The starting design is a 122-residue nanobody modelled against Cmr5, a bacterial protein associated with type III-B CRISPR systems. Every structure and binding outcome here is a prediction, with no experimental measurement behind it.

Target: MEFSKAELEKAISLLSSTIINCEKMQLKFSEGTSQHSLLRNRIKALYISKSLLSWDKTTNYTRKDLREALPPIVSIINKTKKAQSKYEKGSSQFNRFQHIIQAMLISKTFIESQINIDSEL

Starting binder: QVQLVESGGALVQPGGSLRLSCAASGFLPGILGDRWYRQAPGKEREWVATIAKDSIVKAYEDSVKGRFTISRDDARNTVYLQMNSLKPEDTAVYYCAKVFKVPSTGRLGDSWGQGTQVTVSS

Predicted starting complex, target first:
Amino acid sequence: MEFSKAELEKAISLLSSTIINCEKMQLKFSEGTSQHSLLRNRIKALYISKSLLSWDKTTNYTRKDLREALPPIVSIINKTKKAQSKYEKGSSQFNRFQHIIQAMLISKTFIESQINIDSEL
Amino acid sequence: QVQLVESGGALVQPGGSLRLSCAASGFLPGILGDRWYRQAPGKEREWVATIAKDSIVKAYEDSVKGRFTISRDDARNTVYLQMNSLKPEDTAVYYCAKVFKVPSTGRLGDSWGQGTQVTVSS
């Protein structure tokens, strides 16, 4: 997979806005609820993705963290595809969802690559 | 520790090609991938290209994508930057770097070569 800087920067921007939205939604749920925990896992996966795409040297993650990040990313892909299916191809709503799906697919690729690399270390 | 030595920098005419090499010696555990950077006089160092350790992910700065190709030969412990269709704005010192995960912290670090001069001039 070959990516341009522009593609990665767009994905990072969409990851950042998705994190903000998830953090706002998480405030609506009490700590200890299943929805709060679901959002916590999703937010963590998005931060790991952002760190990988942006080459952030300050972020710590383990092989377990990487493996646990995949299900939340896949879940966002599936839910976004379902929401997208309600809109006409080429519409602004369809295209907006497509950009989010692409950002999550890039994230999935980077996480999978990092897992492969770590398994060989 | 790992030592990185770049080579292949030269004076070349616009439209020309060069291949830079980054030979690694020594040992560095936890390598995640390789990168090329460049620094023109009076400018900040800029990222040019990245190749992941497994060679699955490659990424390029927008102005070089389609003209430059990063590759790695694991048998020779060498990373390459093939530069085609060179332009005067590609004139810079080119550095290779290895990115690694620091075992004690899990944070990313890097190790750098000395650089090789590329000059594109008519």

Residues are numbered sequentially along each chain, not by an antibody scheme. The binder's CDR2 and adjoining framework run alongside the target's N-terminal strand, where binder Ile56, Lys58 and Tyr60 form backbone hydrogen bonds along target Met1, Phe3 and Lys5. CDR2 also meets the target helix bearing Phe110, Ser113 and Ile117. Binder Arg35 and Thr50 rest against Trp55 in a target loop, while CDR3 forms salt bridges with target Lys57 and Asp118.

Each round makes one or two swaps in the template, meaning the best design so far.

## Round 1: positions 52 and 59

Is the predicted binder better with lysine in place of Ala52 and leucine in place of Ala59? In CDR2, Ala52 grazes target Ser113 and Ile117, and Ala59 rests on target Phe3.

No, it is predicted to be poorer, and both swaps are dropped. Lys52 reaches target Phe110 and Ile117, Leu59 adds target Leu8, and binder Lys65 pairs with target Glu7. However, binder Leu108 and Asp110 lose their hold on target Lys57. The larger side chains may shift the binder at CDR3's expense, though neither can be singled out.

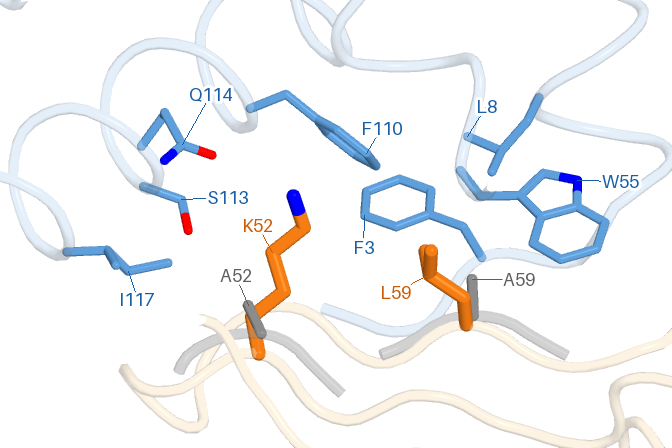
Lysine in place of Ala52 and leucine in place of Ala59 near target Phe3, Leu8, Phe110 and Ile117, with old side chains gray, new ones orange and target residues blue. Dashes in these pictures mark polar contacts in a single prediction; the discussion ignores those that don't recur across predictions.

## Round 2: position 57

Could isoleucine in place of Val57 boost predicted binding? This CDR2 valine lies against target Phe3 and Phe110.

Yes, modelled binding improves, and the variant becomes the template. Ile57 keeps both contacts and adds target Thr109 and Ser113, while binder Asp54 gains a hydrogen bond to target Asn116. The extra carbon probably fills space between the target's strand and helix.

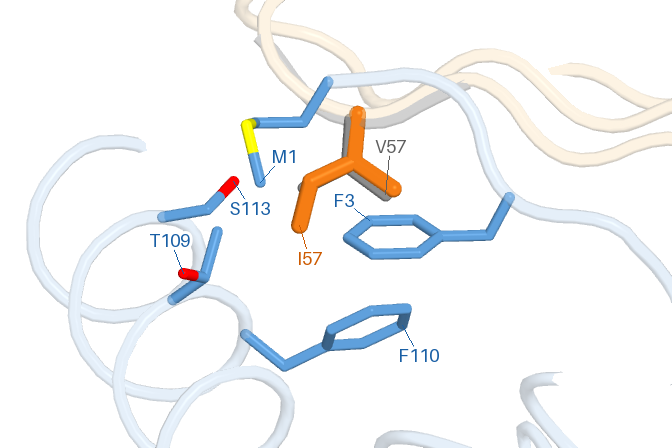
Isoleucine in place of Val57, among target Phe3, Thr109, Phe110 and Ser113.

## Round 3: position 33

What happens to computed affinity with alanine in place of Gly33? This CDR1 glycine has no lasting contact with the target.

Computed affinity rises, and Ala33 joins the template. It sits against target Trp55, although binder Asp62 stops packing against target Lys5. The methyl group plausibly covers more of the aromatic ring and may also steady the loop.

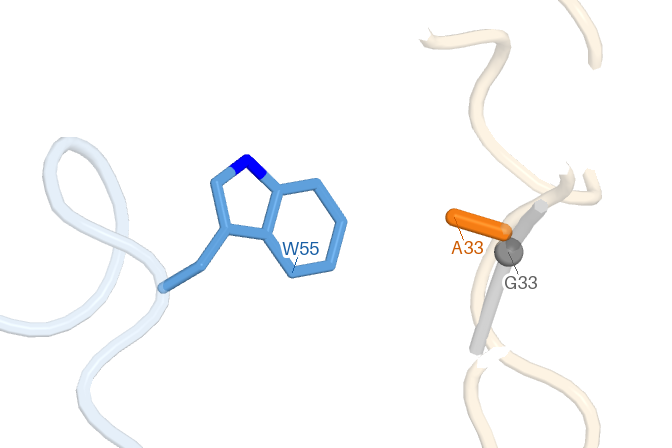
Alanine in place of Gly33, beside target Trp55.

## Round 4: position 54

Does tryptophan in place of Asp54 weaken predicted binding? This CDR2 aspartate hydrogen-bonds to target Ser113 and nestles against it and target Ile117.

Yes, predicted binding is far weaker, and the template stands. The variant cannot be placed reliably on the target, so its contacts are unknown. A bulky ring may be a poor substitute for a short, charged side chain beside this helix.

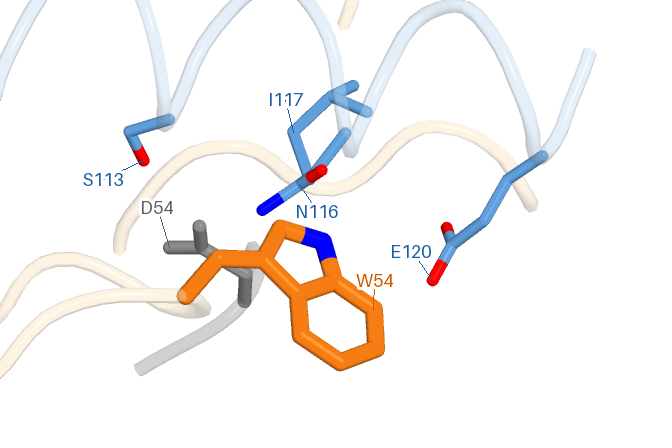
Tryptophan in place of Asp54, with target Ser113, Asn116, Ile117 and Glu120.

## Round 5: position 105

Does glutamine in place of Thr105 give better predicted affinity than the template has? This CDR3 threonine shares a backbone hydrogen bond with target Asn60.

No, predicted affinity is about equal, so Thr105 stays. Gln105 only brushes target Asn60, which suggests that the hydrogen bond contributes little.

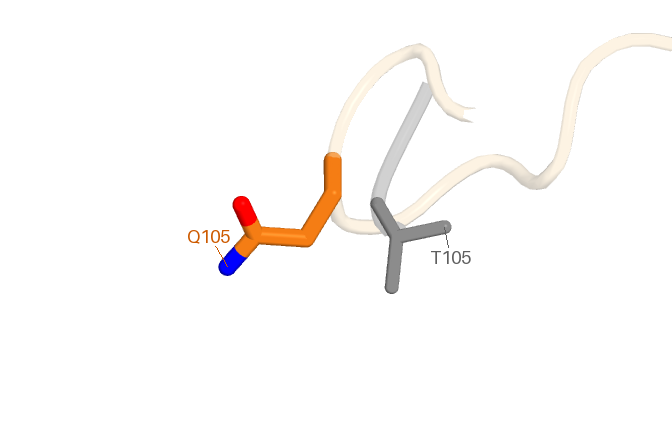
Glutamine in place of Thr105, with no target residue near enough to draw.

## Round 6: position 54

In which direction does leucine in place of Asp54 push modelled binding? The aspartate lies against target Ser113 and Ile117, hydrogen-bonding to the serine.

Modelled binding goes sharply downward, and Asp54 is retained. No dependable binding arrangement emerges. Leucine is much nearer to aspartate in size than tryptophan is, so bulk alone seems an unlikely explanation; polarity or charge probably matters too.

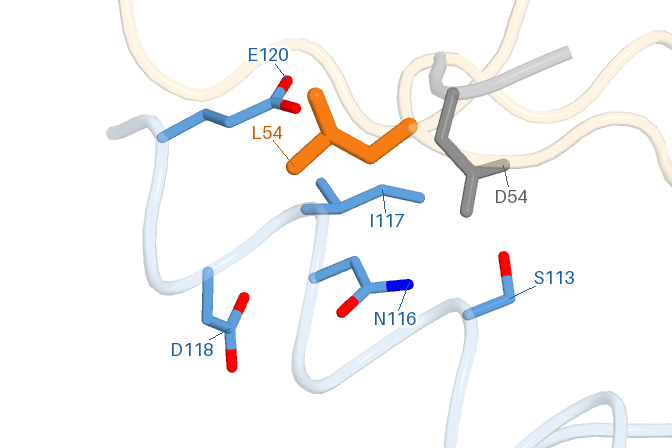
Leucine in place of Asp54, laid onto the template's pose near target Ser113, Asn116 and Ile117.

## Round 7: positions 58 and 108

Is a version with leucine in place of Lys58 and valine in place of Leu108 expected to bind better? Lys58 in CDR2 pairs its backbone with target Met1 and Phe3 and lies along target Glu2. Leu108 in CDR3 touches target Lys57.

No, it is expected to bind more poorly, and neither swap is kept. All those contacts persist, so they do not explain the drop. Losing a positive charge beside target Glu2 could matter, as could the shorter reach of valine.

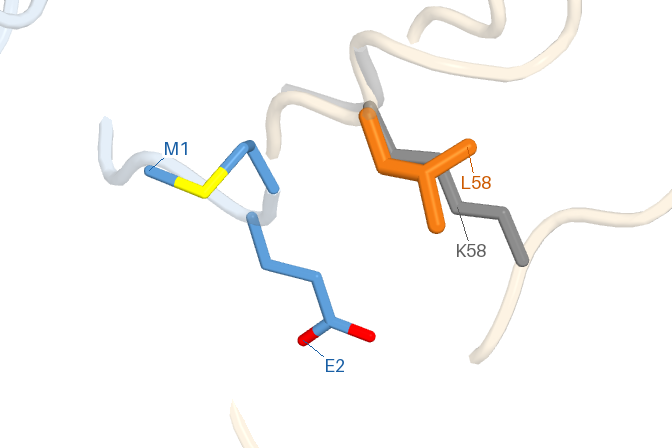
Leucine in place of Lys58, beside target Met1 and Glu2.

## Round 8: position 30

Could phenylalanine in place of Gly30 boost computed binding? This CDR1 glycine makes only glancing contact with target Leu121.

No, computed binding stays level, and the template keeps Gly30. The ring does settle against Leu121, but that is the last residue of the target chain and may be too mobile to offer much grip.

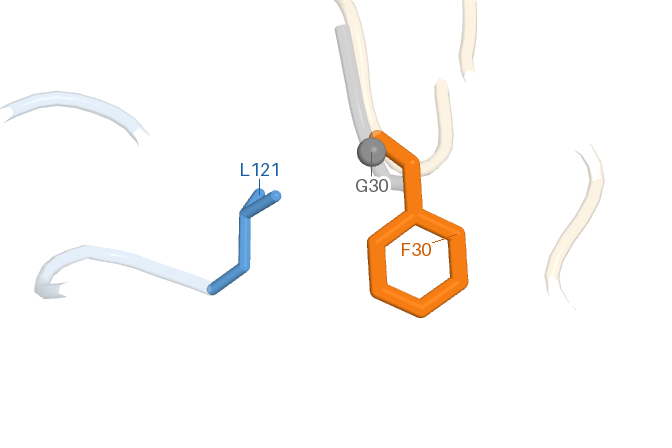
Phenylalanine in place of Gly30, beside target Leu121.

## Round 9: positions 30 and 107

What happens to predicted affinity with aspartate in place of Gly30 and serine in place of Arg107? Gly30 skims target Leu121, and Arg107 in CDR3 just reaches target Lys57.

Predicted affinity falls, so the template is unchanged. Asp30 rests on target Leu121, while Ser107 lightly touches target Lys57 and Thr59. These contacts reveal no clear cause. Both swaps make the binder more negative, which may be unfavorable near the target's acidic C-terminal end.

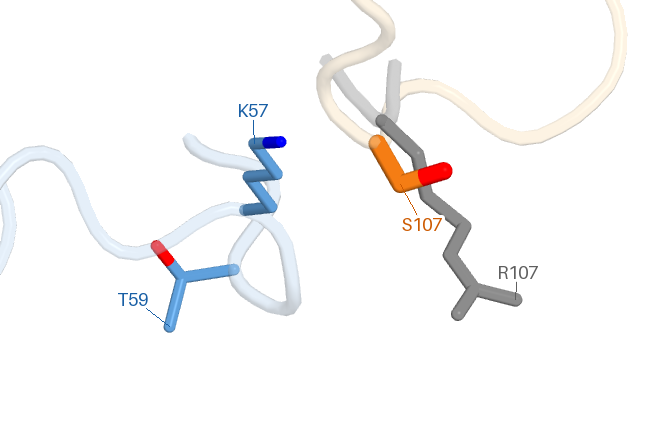
Serine in place of Arg107, near target Lys57 and Thr59.

## Round 10: position 32

Does glycine in place of Leu32 make the modelled binder weaker? This CDR1 leucine has only faint contact with target Trp55, Gln114, Ile117 and Asp118.

Yes, it is modelled as much weaker, and Leu32 stays. Gly32 has no stable target contact, binder Ala33 leaves target Trp55, and binder Ala52 meets that ring instead. Target Lys57 trades its salt bridge with binder Asp110 for one with Asp34, and comes close to the binder's like-charged Arg35. The leucine probably supports the shape of CDR1, which a flexible glycine cannot do.

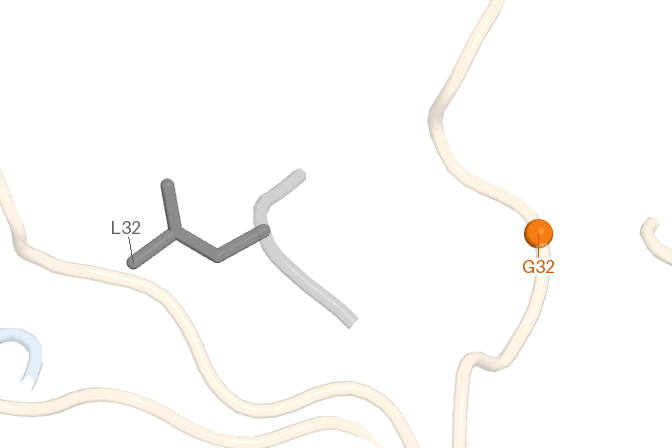
Glycine in place of Leu32, with the old binder laid onto the new pose and no target residue near enough to draw.

## Round 11: positions 52 and 108

Do threonine in place of Ala52 and arginine in place of Leu108 give better computed affinity? Ala52 sits just within reach of target Ser113 and Ile117, and Leu108 leans on target Lys57.

Yes, computed affinity is better, and both swaps enter the template. Thr52 lies against target Trp55, while Arg108 keeps the contact with target Lys57. Threonine may help enclose the ring, and arginine may benefit from nearby target Asp56, but their contributions cannot be separated.

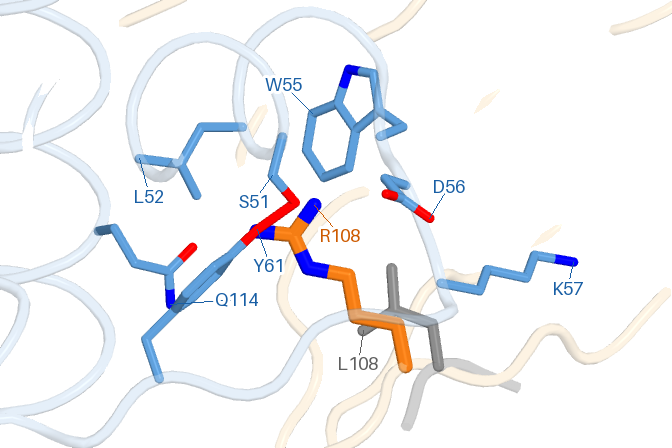
Arginine in place of Leu108, near target Trp55, Asp56, Lys57 and Tyr61.

## Round 12: position 54

Which way does glycine in place of Asp54 push predicted binding? In this template, the aspartate hydrogen-bonds to target Ser113 and touches target Ile117.

The prediction moves steeply downward, and the swap is discarded. Gly54 makes no persistent target contact. Since glycine has no side chain to crowd the helix, the loss suggests that aspartate itself supplies something useful.

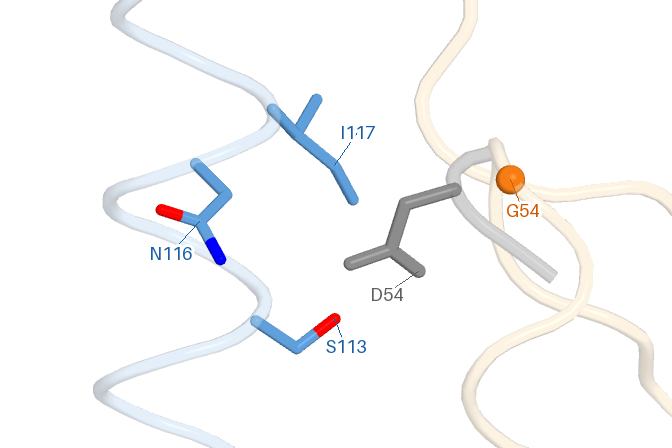
Glycine in place of Asp54, near target Ser113, Asn116 and Ile117.

## Round 13: position 110

Is the predicted binder better with glutamate in place of Asp110? This CDR3 aspartate forms a salt bridge with target Lys57.

No, the two are predicted to be on par, and Asp110 remains. Glu110 makes the same bridge, with the flexible lysine presumably accommodating its extra length.

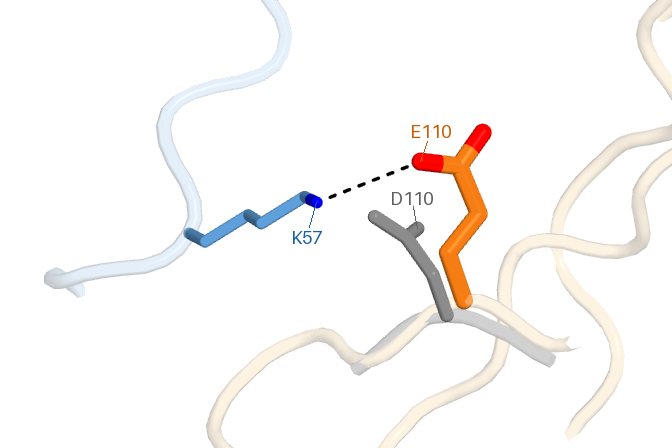
Glutamate in place of Asp110, beside target Lys57.

## Round 14: position 54

Could serine in place of Asp54 boost modelled binding? The aspartate offers a hydrogen bond to target Ser113 and close contact with target Ile117.

No, modelled binding is greatly reduced, and the template holds. Ser54 keeps the hydrogen bond but loses target Ile117, while binder Ala59 gains contact with target Phe3. A hydrogen bond alone therefore seems insufficient; aspartate's charge, its fit against the helix or its influence on loop shape may also count.

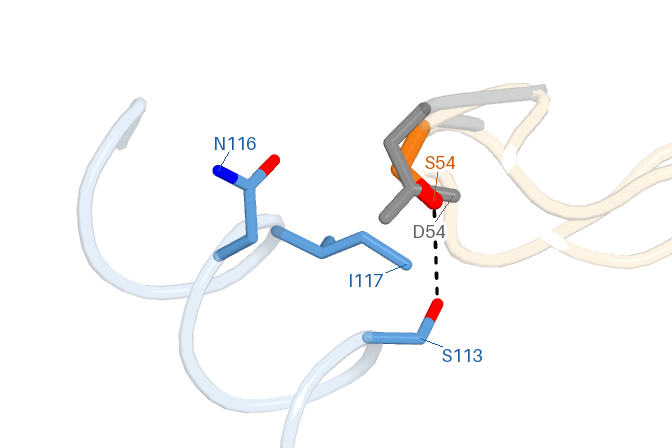
Serine in place of Asp54, near target Ser113, Asn116 and Ile117.

## Round 15: position 102

What happens to computed affinity with isoleucine in place of Val102? This CDR3 valine does not consistently touch the target.

Computed affinity holds steady, and Val102 stays. Ile102 finds no regular partner either, so the added carbon probably has no target surface to cover.

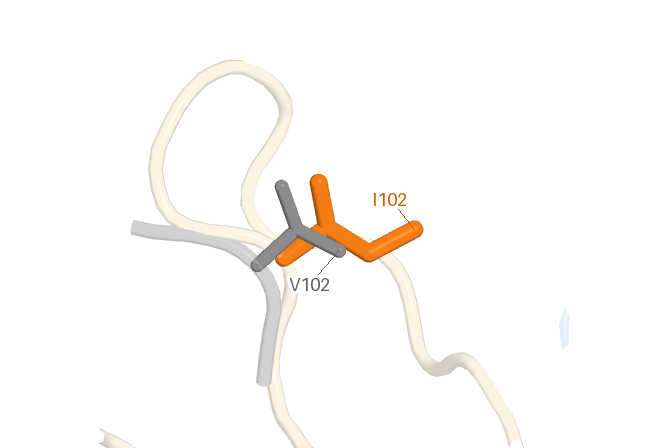
Isoleucine in place of Val102, with no target residue near enough to draw.

## Round 16: position 53

Does aspartate in place of Lys53 weaken predicted binding? This CDR2 lysine lies across target Ile117.

Yes, predicted binding is weaker, and Lys53 is kept. Asp53 still touches Ile117, so the contacts leave the result unexplained. The reversed charge may be repelled by target Asp118 and Glu120, or the shorter chain may cover the isoleucine less well.

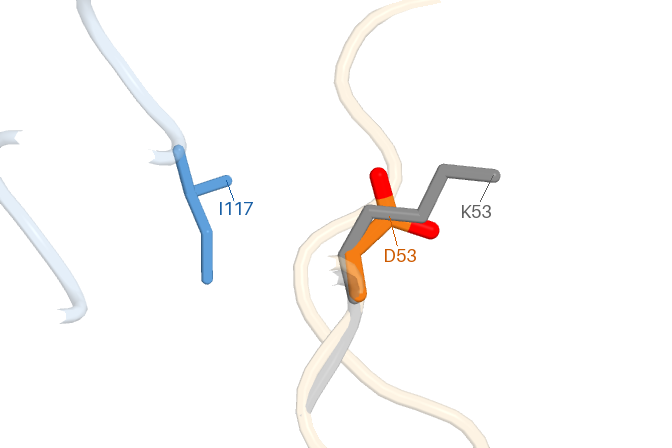
Aspartate in place of Lys53, beside target Ile117.

## The best-ranked design

Final binder: QVQLVESGGALVQPGGSLRLSCAASGFLPGILADRWYRQAPGKEREWVATITKDSIIKAYEDSVKGRFTISRDDARNTVYLQMNSLKPEDTAVYYCAKVFKVPSTGRRGDSWGQGTQVTVSS

This design carries alanine in place of Gly33, threonine in place of Ala52, isoleucine in place of Val57 and arginine in place of Leu108. It is predicted to bind far better than the start, and its interface is modelled with confidence.

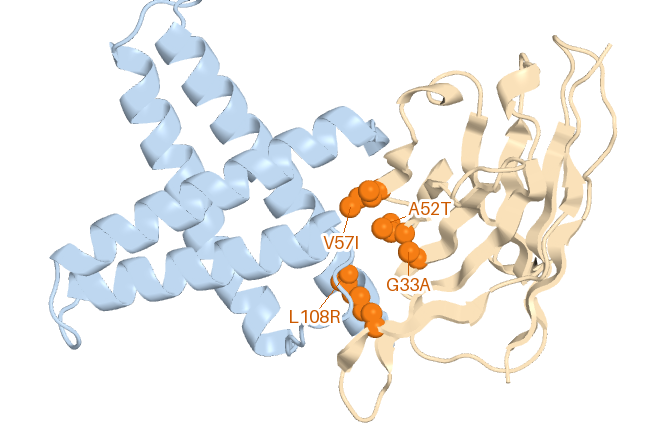
The whole final complex, with the target pale blue, the binder pale orange and side chains that differ from the start as orange spheres.

## What this target wants

The predictions favor a binder whose positions 56, 58 and 60 pair through their backbones with the target's N-terminal segment, with isoleucine at 57 filling the space by target Phe3 and Phe110. Around target Trp55 they favor compact side chains: alanine at binder position 33, alongside Thr50, Thr52 and Val99, with the longer Arg35 also against the ring. The support for Thr52 and Arg108 applies only to the pair.

Along the target helix, they favor aspartate at binder position 54 and lysine at 53. In CDR3, the favored designs have lysine at 101 facing target Asp118 and either acidic residue at 110 facing target Lys57.

The largest predicted losses come from replacing binder Asp54, whether with tryptophan, leucine, glycine or serine, and from stripping the side chain from Leu32. Also disfavored are aspartate at 53 and the pairs Lys52 with Leu59, Leu58 with Val108, and Asp30 with Ser107. Extra hydrophobic bulk at the binder's peripheral positions 30 and 102 brings no predicted gain.